The target is a DUF427 domain-containing protein from Aminobacter, possibly just one domain of it: MQTGTEELKIRTFDGTVTVTFSDAVIASTTRARVVCVEGEPDVFYIPFEDIYFEMLRAMDKNVHRPDWGMAHFWSVSAVGEAADDFMWAYLAPEPAAAAVANHGAFNPESAGISAVPAEHGIHSTALPDN

The starting design is a 71-residue minibinder: SRYFAELIAEMYRELAAEYPEHRRSLGAFFSSLMGEFLRLGRGASEEEIEELREELEEEVEEFIEENILPQ

Computed backbone of the complex, before any changes:
């Protein structure tokens, strides 16, 4: 999770982002946003309507982030495996983070995150291949 | 679509502002509601959406009465 208080930059990713856990697909979207915070890795934010909440369970965990608001966390479980702090989201973000309202972000330590640029895309922001 | 995501986020914002000492428990509760109602609302008809909205409001009222308001 990004924790910086520097000016953030938010842009749309032109392509498909897929999130997996233990070979289960947790999310798949063509409408991801990328949040860039100076000095921190870029993070994909995926619209809630493209997330499969069936394998997610809300955690009793909230983390305040200055200028963004409260981050809420979910765990994941599938096929006998589980991970805490798998996804976070800002349900009611402050104005500075309005672009990620109703979007979830995923922990790269436990989530498999794949980003494939659109065919006509000029560049890719995908990790880890570039 | 985004109907329940927007509704649940707004309800959380209003209640967390009214009961700031309960912000953490409200966050956990509304995070669980988000997952539940986004799943239930997928593919739902207009009639089913209205029934789900009523159920959502009942669950929120019950949570407040049981966990927030004095007994």
């Amino acid at each position: 999770m990004q924790t910086g208080t520097e000016e953030l930059k938010i842009r749309t990713f032109d392509g498909t982002v897929t999130v997996t856990f233990s070979d289960a697909v947790i999310a798949s979207t063509t409408r991801a946003r990328v949040v860039c915070v100076e000095g921190e890795p870029d993070v994909f934010y995926i619209p809630f309507e493209d997330i499969y909440f069936e394998m997610l369970r809300a955690m009793d965990k909230n983390v305040h982030r200055p200028d963004w608001g409260m981050a809420h966390f979910w765990s994941v479980s599938a096929v006998g495996e589980a991970a805490d702090d798998f996804m976070w989201a800002y349900l009611a973000p402050e104005p500075a983070a309005a672009a990620v309202a109703n979007h979830g972000a995923f922990n790269p330590e436990s989530a498999g995150i794949s980003a494939v640029p659109a065919e006509h895309g000029i560049h890719s922001t995908a990790l880890p291949d570039n | 679509s985004r109907y329940f995501a927007e509704l649940i986020a707004e309800m959380y914002r209003e209640l967390a502002a009214e009961y700031p000492e309960h912000r953490r428990s409200l966050g956990a509760f509304f995070s669980s509601l988000m997952g539940e109602f986004l799943r239930l609302g997928r593919g739902a008809s207009e009639e089913e959406i209205e029934e789900l909205r009523e159920e959502l409001e009942e669950e929120v009222e019950e949570f407040i009465e049981e966990n927030i308001l004095p007994q």

The structures and outcomes described here all come from computation, and none is an experimental measurement.

The binder meets the target mainly through two helices. On helix 1, A5 rests against target N102, Y12 against target H72 and A92, and R13 against target A92. Helix 2 covers an aromatic patch, with S31 on target W74, M34 on target F48, and L38 on target F48 and F53. Further along, binder R39 and R42 hydrogen bond to the target backbone at F53 and I51 respectively, and R42 forms a salt bridge with target E54.

## Variant 1: A9T

Binder A9, on helix 1, only grazes target L91 and N102. With threonine here, predicted affinity is higher, and this becomes the working design. T9 hydrogen bonds to target N102, and binder R24 gains a hydrogen bond to the backbone of target D60. Threonine probably helps by bringing a hydroxyl within reach of the asparagine while adding little bulk.

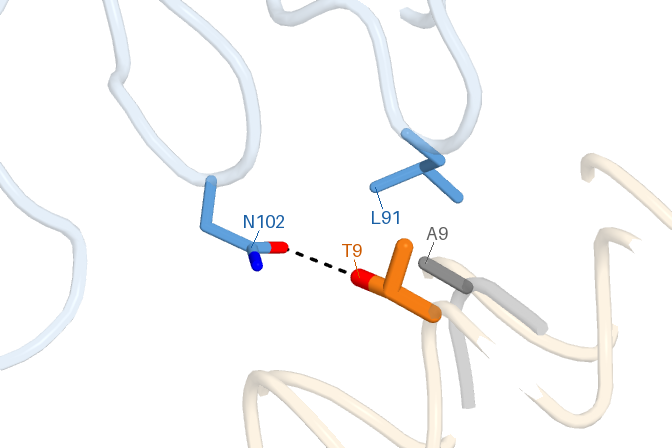
A9T beside target L91 and N102, with the old side chain in gray, the new one in orange and target residues in blue. Throughout, dashed lines are the polar contacts of just the one model drawn; a bond that most other predictions lack is treated as absent in the text.

## Variant 2: R2H

Near the start of helix 1, binder R2 lightly touches target E49. The histidine variant is a poorer predicted binder, so R2 stays. H2 has no lasting target contact, though the backbone of binder R24 picks up a hydrogen bond to target N62. A shorter, mostly neutral side chain may lose arginine's attraction to the glutamate.

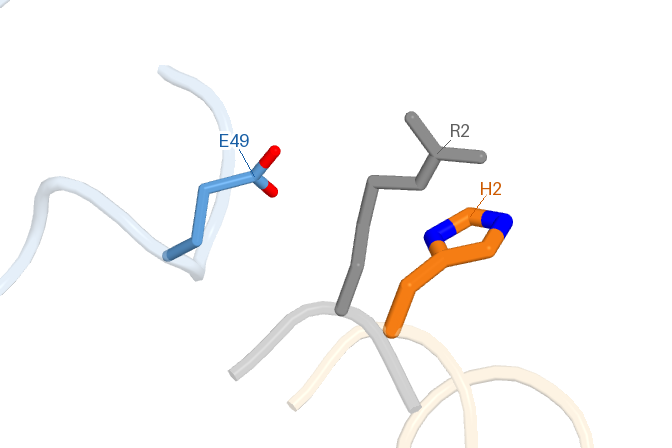
R2H and target E49.

## Variant 3: R13F

Binder R13 lies against target A92, in a loop. Predicted affinity is much lower with phenylalanine, and the substitution is dropped. The complex can no longer be modelled with confidence. Possibly a rigid ring cannot settle against this loop as arginine's flexible chain does.

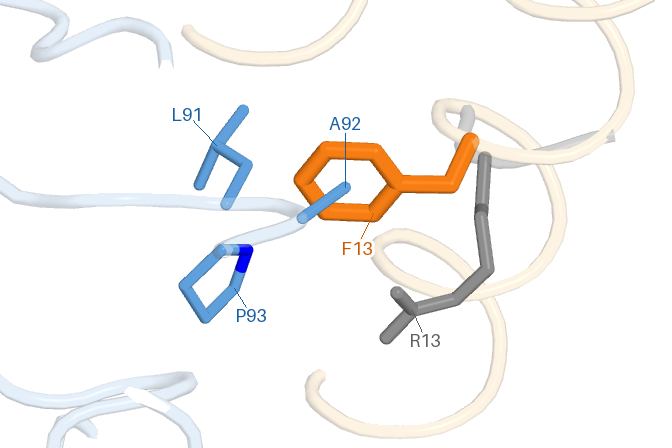
R13F overlaid on the earlier design's pose, with target L91, A92 and P93.

## Variant 4: L38N

On helix 2, binder L38 sits against the rings of target F48 and F53. Asparagine makes a far poorer predicted binder, and leucine is retained. No reliable binding pose emerges. A polar amide is costly to bury against phenylalanines, which is the likely problem.

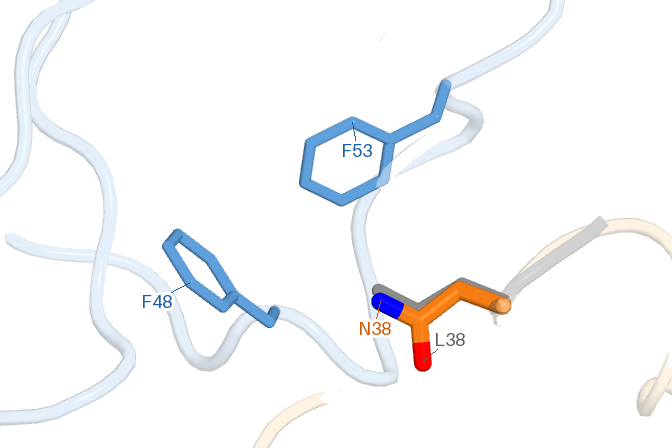
L38N overlaid on the earlier design's pose, with target F48 and F53.

## Variant 5: S32E

Binder S32, also on helix 2, just brushes target A58. Predicted affinity is higher with glutamate, which joins T9 in the working design. E32 forms a salt bridge with target R57, lies against target A58 and hydrogen bonds to its backbone. The longer, acidic side chain seems to reach partners that serine cannot.

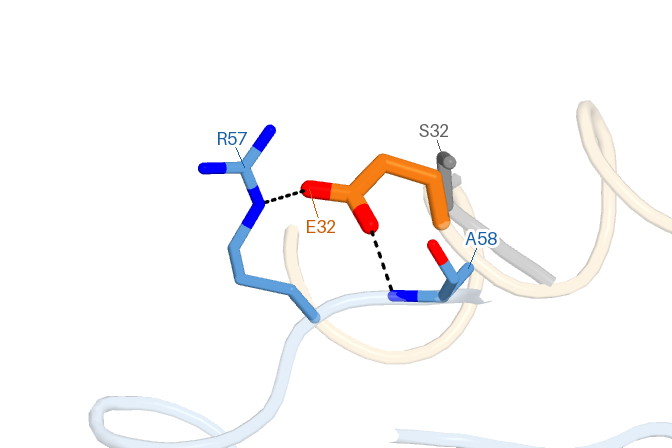
S32E with target R57 and A58.

## Variant 6: A28V

Binder A28 makes glancing contact with target A58, M59 and D60. This variant is a much poorer predicted binder, and the working design is unchanged. V28 rests on target D60, and binder R42 gains a salt bridge with target E54. These added contacts do not explain the drop.

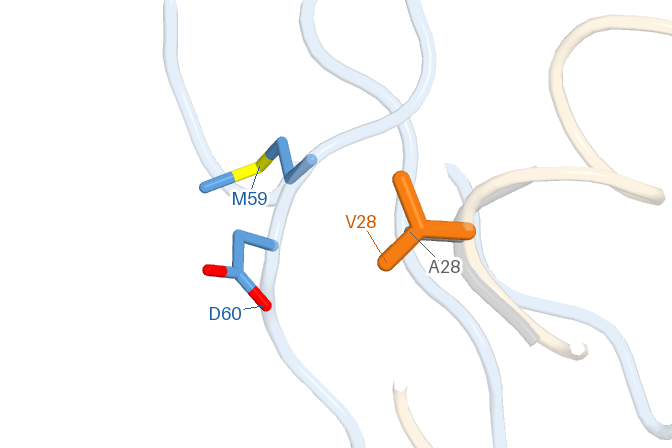
A28V with target M59 and D60.

## Variant 7: R39K

In the working design, binder R39 leans on target E54. Lysine keeps the charge, yet predicted affinity is far lower, so arginine remains. K39 still touches target E54 and binder R42 gains a salt bridge to it, while binder T9 loses contact with target A92. Arginine's broad, flat tip may matter, but the contacts give no clear cause.

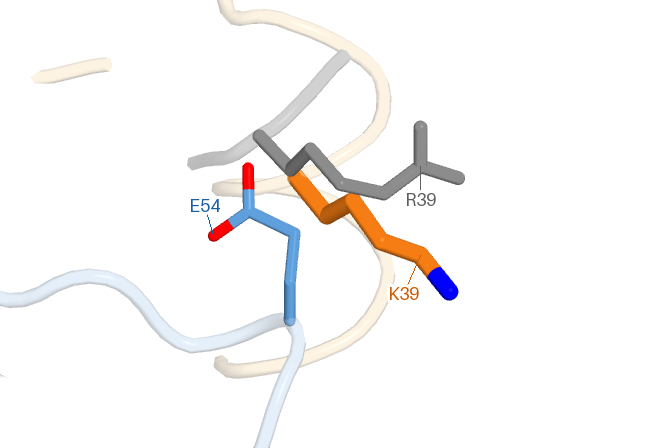
R39K and target E54.

## Variant 8: E32L

Binder E32 pairs with target R57 and contacts target A58, including its backbone. With leucine the design is a far poorer predicted binder, and E32 is kept. The binder's placement becomes uncertain. Leucine can form neither the salt bridge nor the hydrogen bond. Since serine lacked these too, hydrophobic bulk at a polar spot may be an added cost.

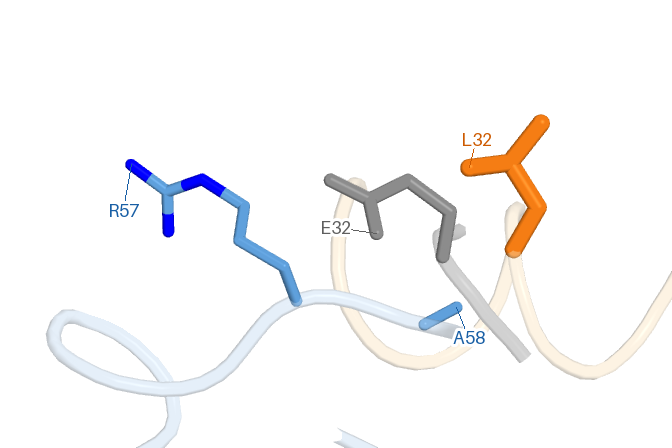
E32L with target R57 and A58.

## Variant 9: R2Y

This substitution also replaces binder R2, with its slight contact to target E49. Predicted affinity is much lower, and tyrosine is not carried forward. There is no dependable pose to inspect. Histidine and tyrosine both put a ring in place of a flexible cation, suggesting that charge or flexibility matters more here than the light contact implies.

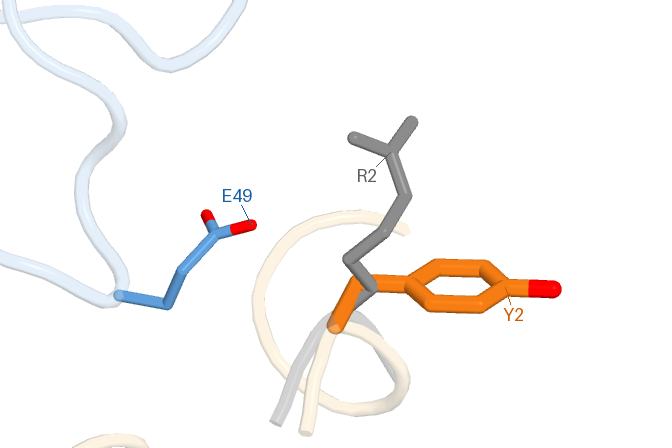
R2Y overlaid on the earlier design's pose, with target E49.

## Variant 10: R23E

Early in helix 2, binder R23 skims target M70. Reversing the charge gives a better predicted binder, so the working design now carries T9, E23 and E32. E23 lies against target M70 and hydrogen bonds to target N62. Glutamate probably suits this strand surface because its carbon chain can rest on the methionine while its carboxylate accepts a hydrogen bond.

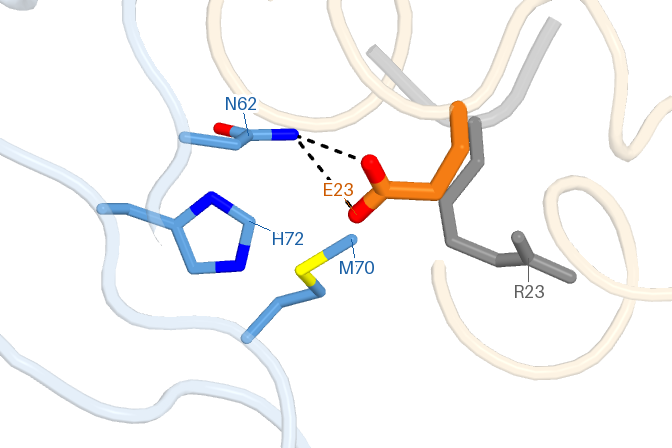
R23E with target N62, M70 and H72.

## Variant 11: R24D, A28S and E32S

Binder R24 forms a salt bridge with target D60, binder A28 grazes target residues 58 to 60, and binder E32 engages target R57 and A58. With all three replaced, predicted affinity is about the same, and the working design stands.

S28 hydrogen bonds to target D60 and N62, the backbone of D24 bonds to target N62, and S32 only brushes target A58. The salt bridges at 24 and 32 are gone, as are the hydrogen bonds from binder Y12 to target H72 and binder E23 to target N62. Gains and losses may cancel, though the individual effects cannot be separated.

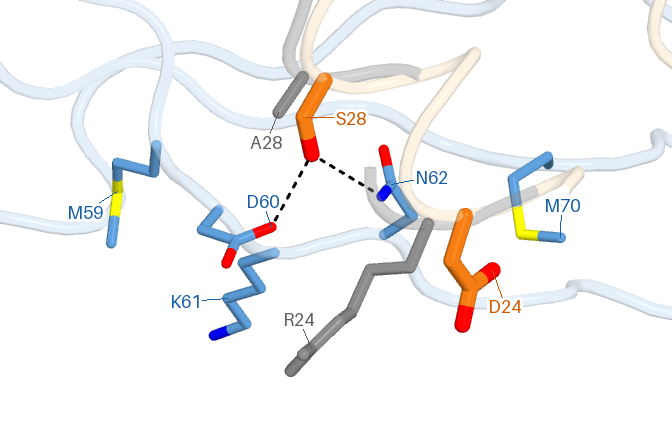
A28S and R24D with target M59, D60, K61, N62 and M70.

## Variant 12: A5F, F30W and S31A

Binder A5 and F30 have marginal contact with target N102 and L91 respectively, while binder S31 rests on target W74. The combination is a much poorer predicted binder and is set aside. F5, W30 and A31 touch the same partners to a similar degree, and binder E23 loses its hydrogen bond to target N62. The larger rings seem to add no useful packing, but no single substitution can be blamed.

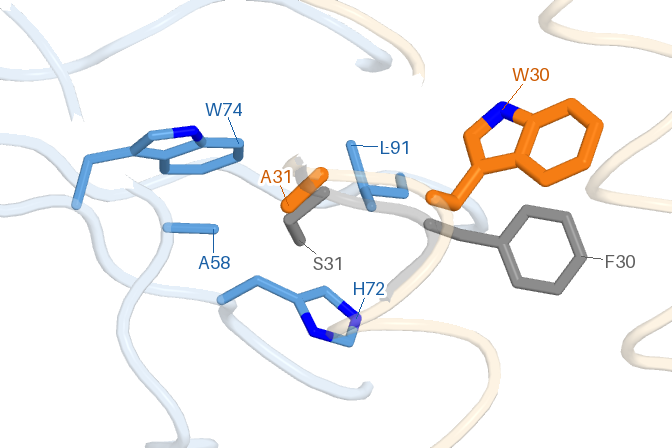
S31A and F30W with target A58, H72, W74 and L91.

## Variant 13: G27Q

Binder G27, within helix 2, makes faint contact with target N62, H72 and L91. Predicted affinity is far lower with glutamine, so glycine stays. The modelled complex becomes unreliable. The helix probably passes too close to the target here to leave room for a long side chain.

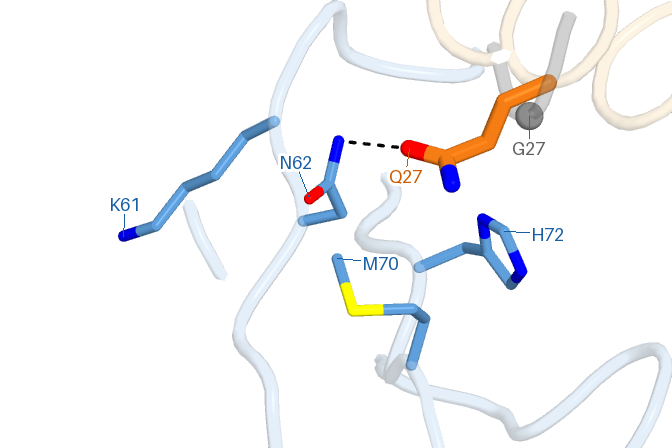
G27Q with target K61, N62, M70 and H72.

## Variant 14: A28V, M34L and L38M

Binder A28 lightly touches target residues 58 to 60, binder M34 contacts target F48, and binder L38 contacts target F48 and F53. Together the substitutions give higher predicted affinity, and all three enter the working design.

L34 reaches target F48, F53 and W74, M38 keeps both phenylalanines, and V28 rests on target D60. On helix 1, R2, A5 and T9 gain packing against target E49, F48 and L91 respectively. Hydrogen bonds from binder T9, Y12 and E23 to the target's L91 backbone, H72 and N62 are lost.

A closer fit over the aromatic patch plausibly outweighs those losses, although no one substitution can take the credit. A28V alone did badly in an earlier background, so either its effect depends on context or the other changes compensate for it.

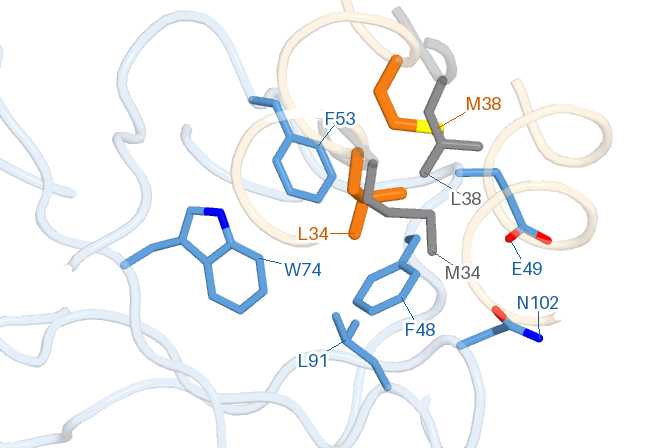
M34L and L38M with target F48, E49, F53, W74, L91 and N102.

## Variant 15: E14A

Binder E14, on helix 1, has no consistent target contact. Predicted affinity is essentially unchanged with alanine, and E14 is kept. A14 makes no steady contact either, as expected for a position outside the interface.

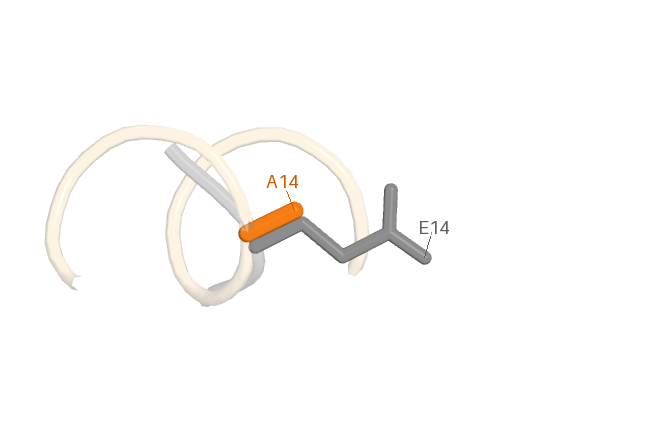
E14A, with no target residue near enough to draw.

## Variant 16: E10S

Binder E10 likewise has no regular partner on the target. The serine variant is a comparable predicted binder and is not adopted. S10 also stays clear of the target, which probably explains the tolerance. Binder R24 loses its packing on target N62 at no evident cost.

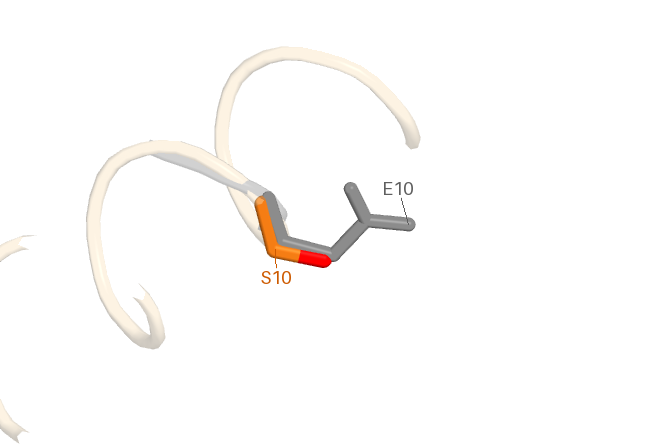
E10S, with no target residue close enough to show.

## Variant 17: E6L, G35K and M38W

Binder E6 brushes target N102, binder G35 brushes target F53, and binder M38 sits on target F48 and F53. The result is a far poorer predicted binder, and none of the three is kept. No trustworthy pose is obtained. Lysine and tryptophan may overcrowd the aromatic patch, though E6L could also contribute.

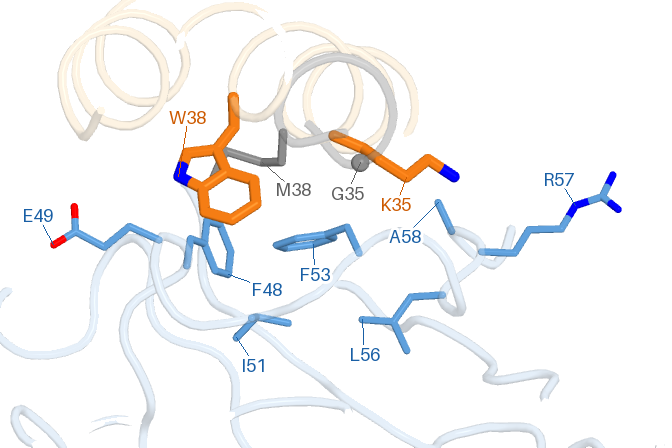
M38W and G35K with target F48, E49, I51, F53, L56, R57 and A58.

## Variant 18: S1Y

Binder S1, at the N-terminus, has only slight contact with target E49. Tyrosine gives lower predicted affinity, so serine remains. Y1 grazes the same glutamate, leaving the decline unexplained by the contacts.

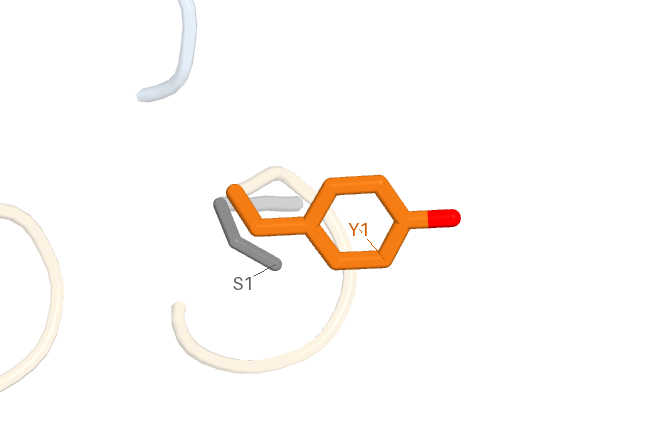
S1Y, with no target residue within drawing range.

## The resulting design

The best design overall is variant 14, carrying A9T, R23E, A28V, S32E, M34L and L38M: SRYFAELITEMYRELAAEYPEHERSLGVFFSELLGEFMRLGRGASEEEIEELREELEEEVEEFIEENILPQ

It is a far better predicted binder than the starting design, and its interface is modelled with confidence.

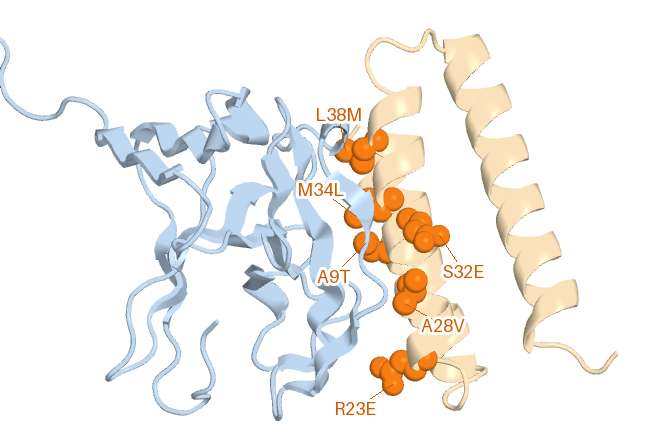
The whole final complex, with the target in pale blue, the binder in pale orange and side chains that differ from the start as orange spheres.

## What this target wants

The predictions favor medium-sized hydrophobic side chains at binder positions 34 and 38, covering target F48, F53 and W74, with S31 alongside on the tryptophan. Leucine at 34 with methionine at 38 belongs to the best combination tried. Asparagine at 38 fares badly, as does a combination placing tryptophan there and lysine at 35.

On helix 1, the favored arrangement is a small hydroxyl-bearing residue at 9 for target N102, with Y12 and R13 against the target's L91–A92 loop. On helix 2, the predictions prefer glutamate at 23 near target M70 and at 32 near target A58, although the side-chain polar bonds these first made do not persist in the final model. Arginine is preferred to lysine at 39 beside target E54, which also pairs with binder R42.

The substitutions to avoid, by these predictions, are aromatic rings at binder positions 1, 2 and 13, leucine at 32, and a long side chain in place of G27. Valine at 28 is supported only in combination, while positions 10 and 14 appear to tolerate change.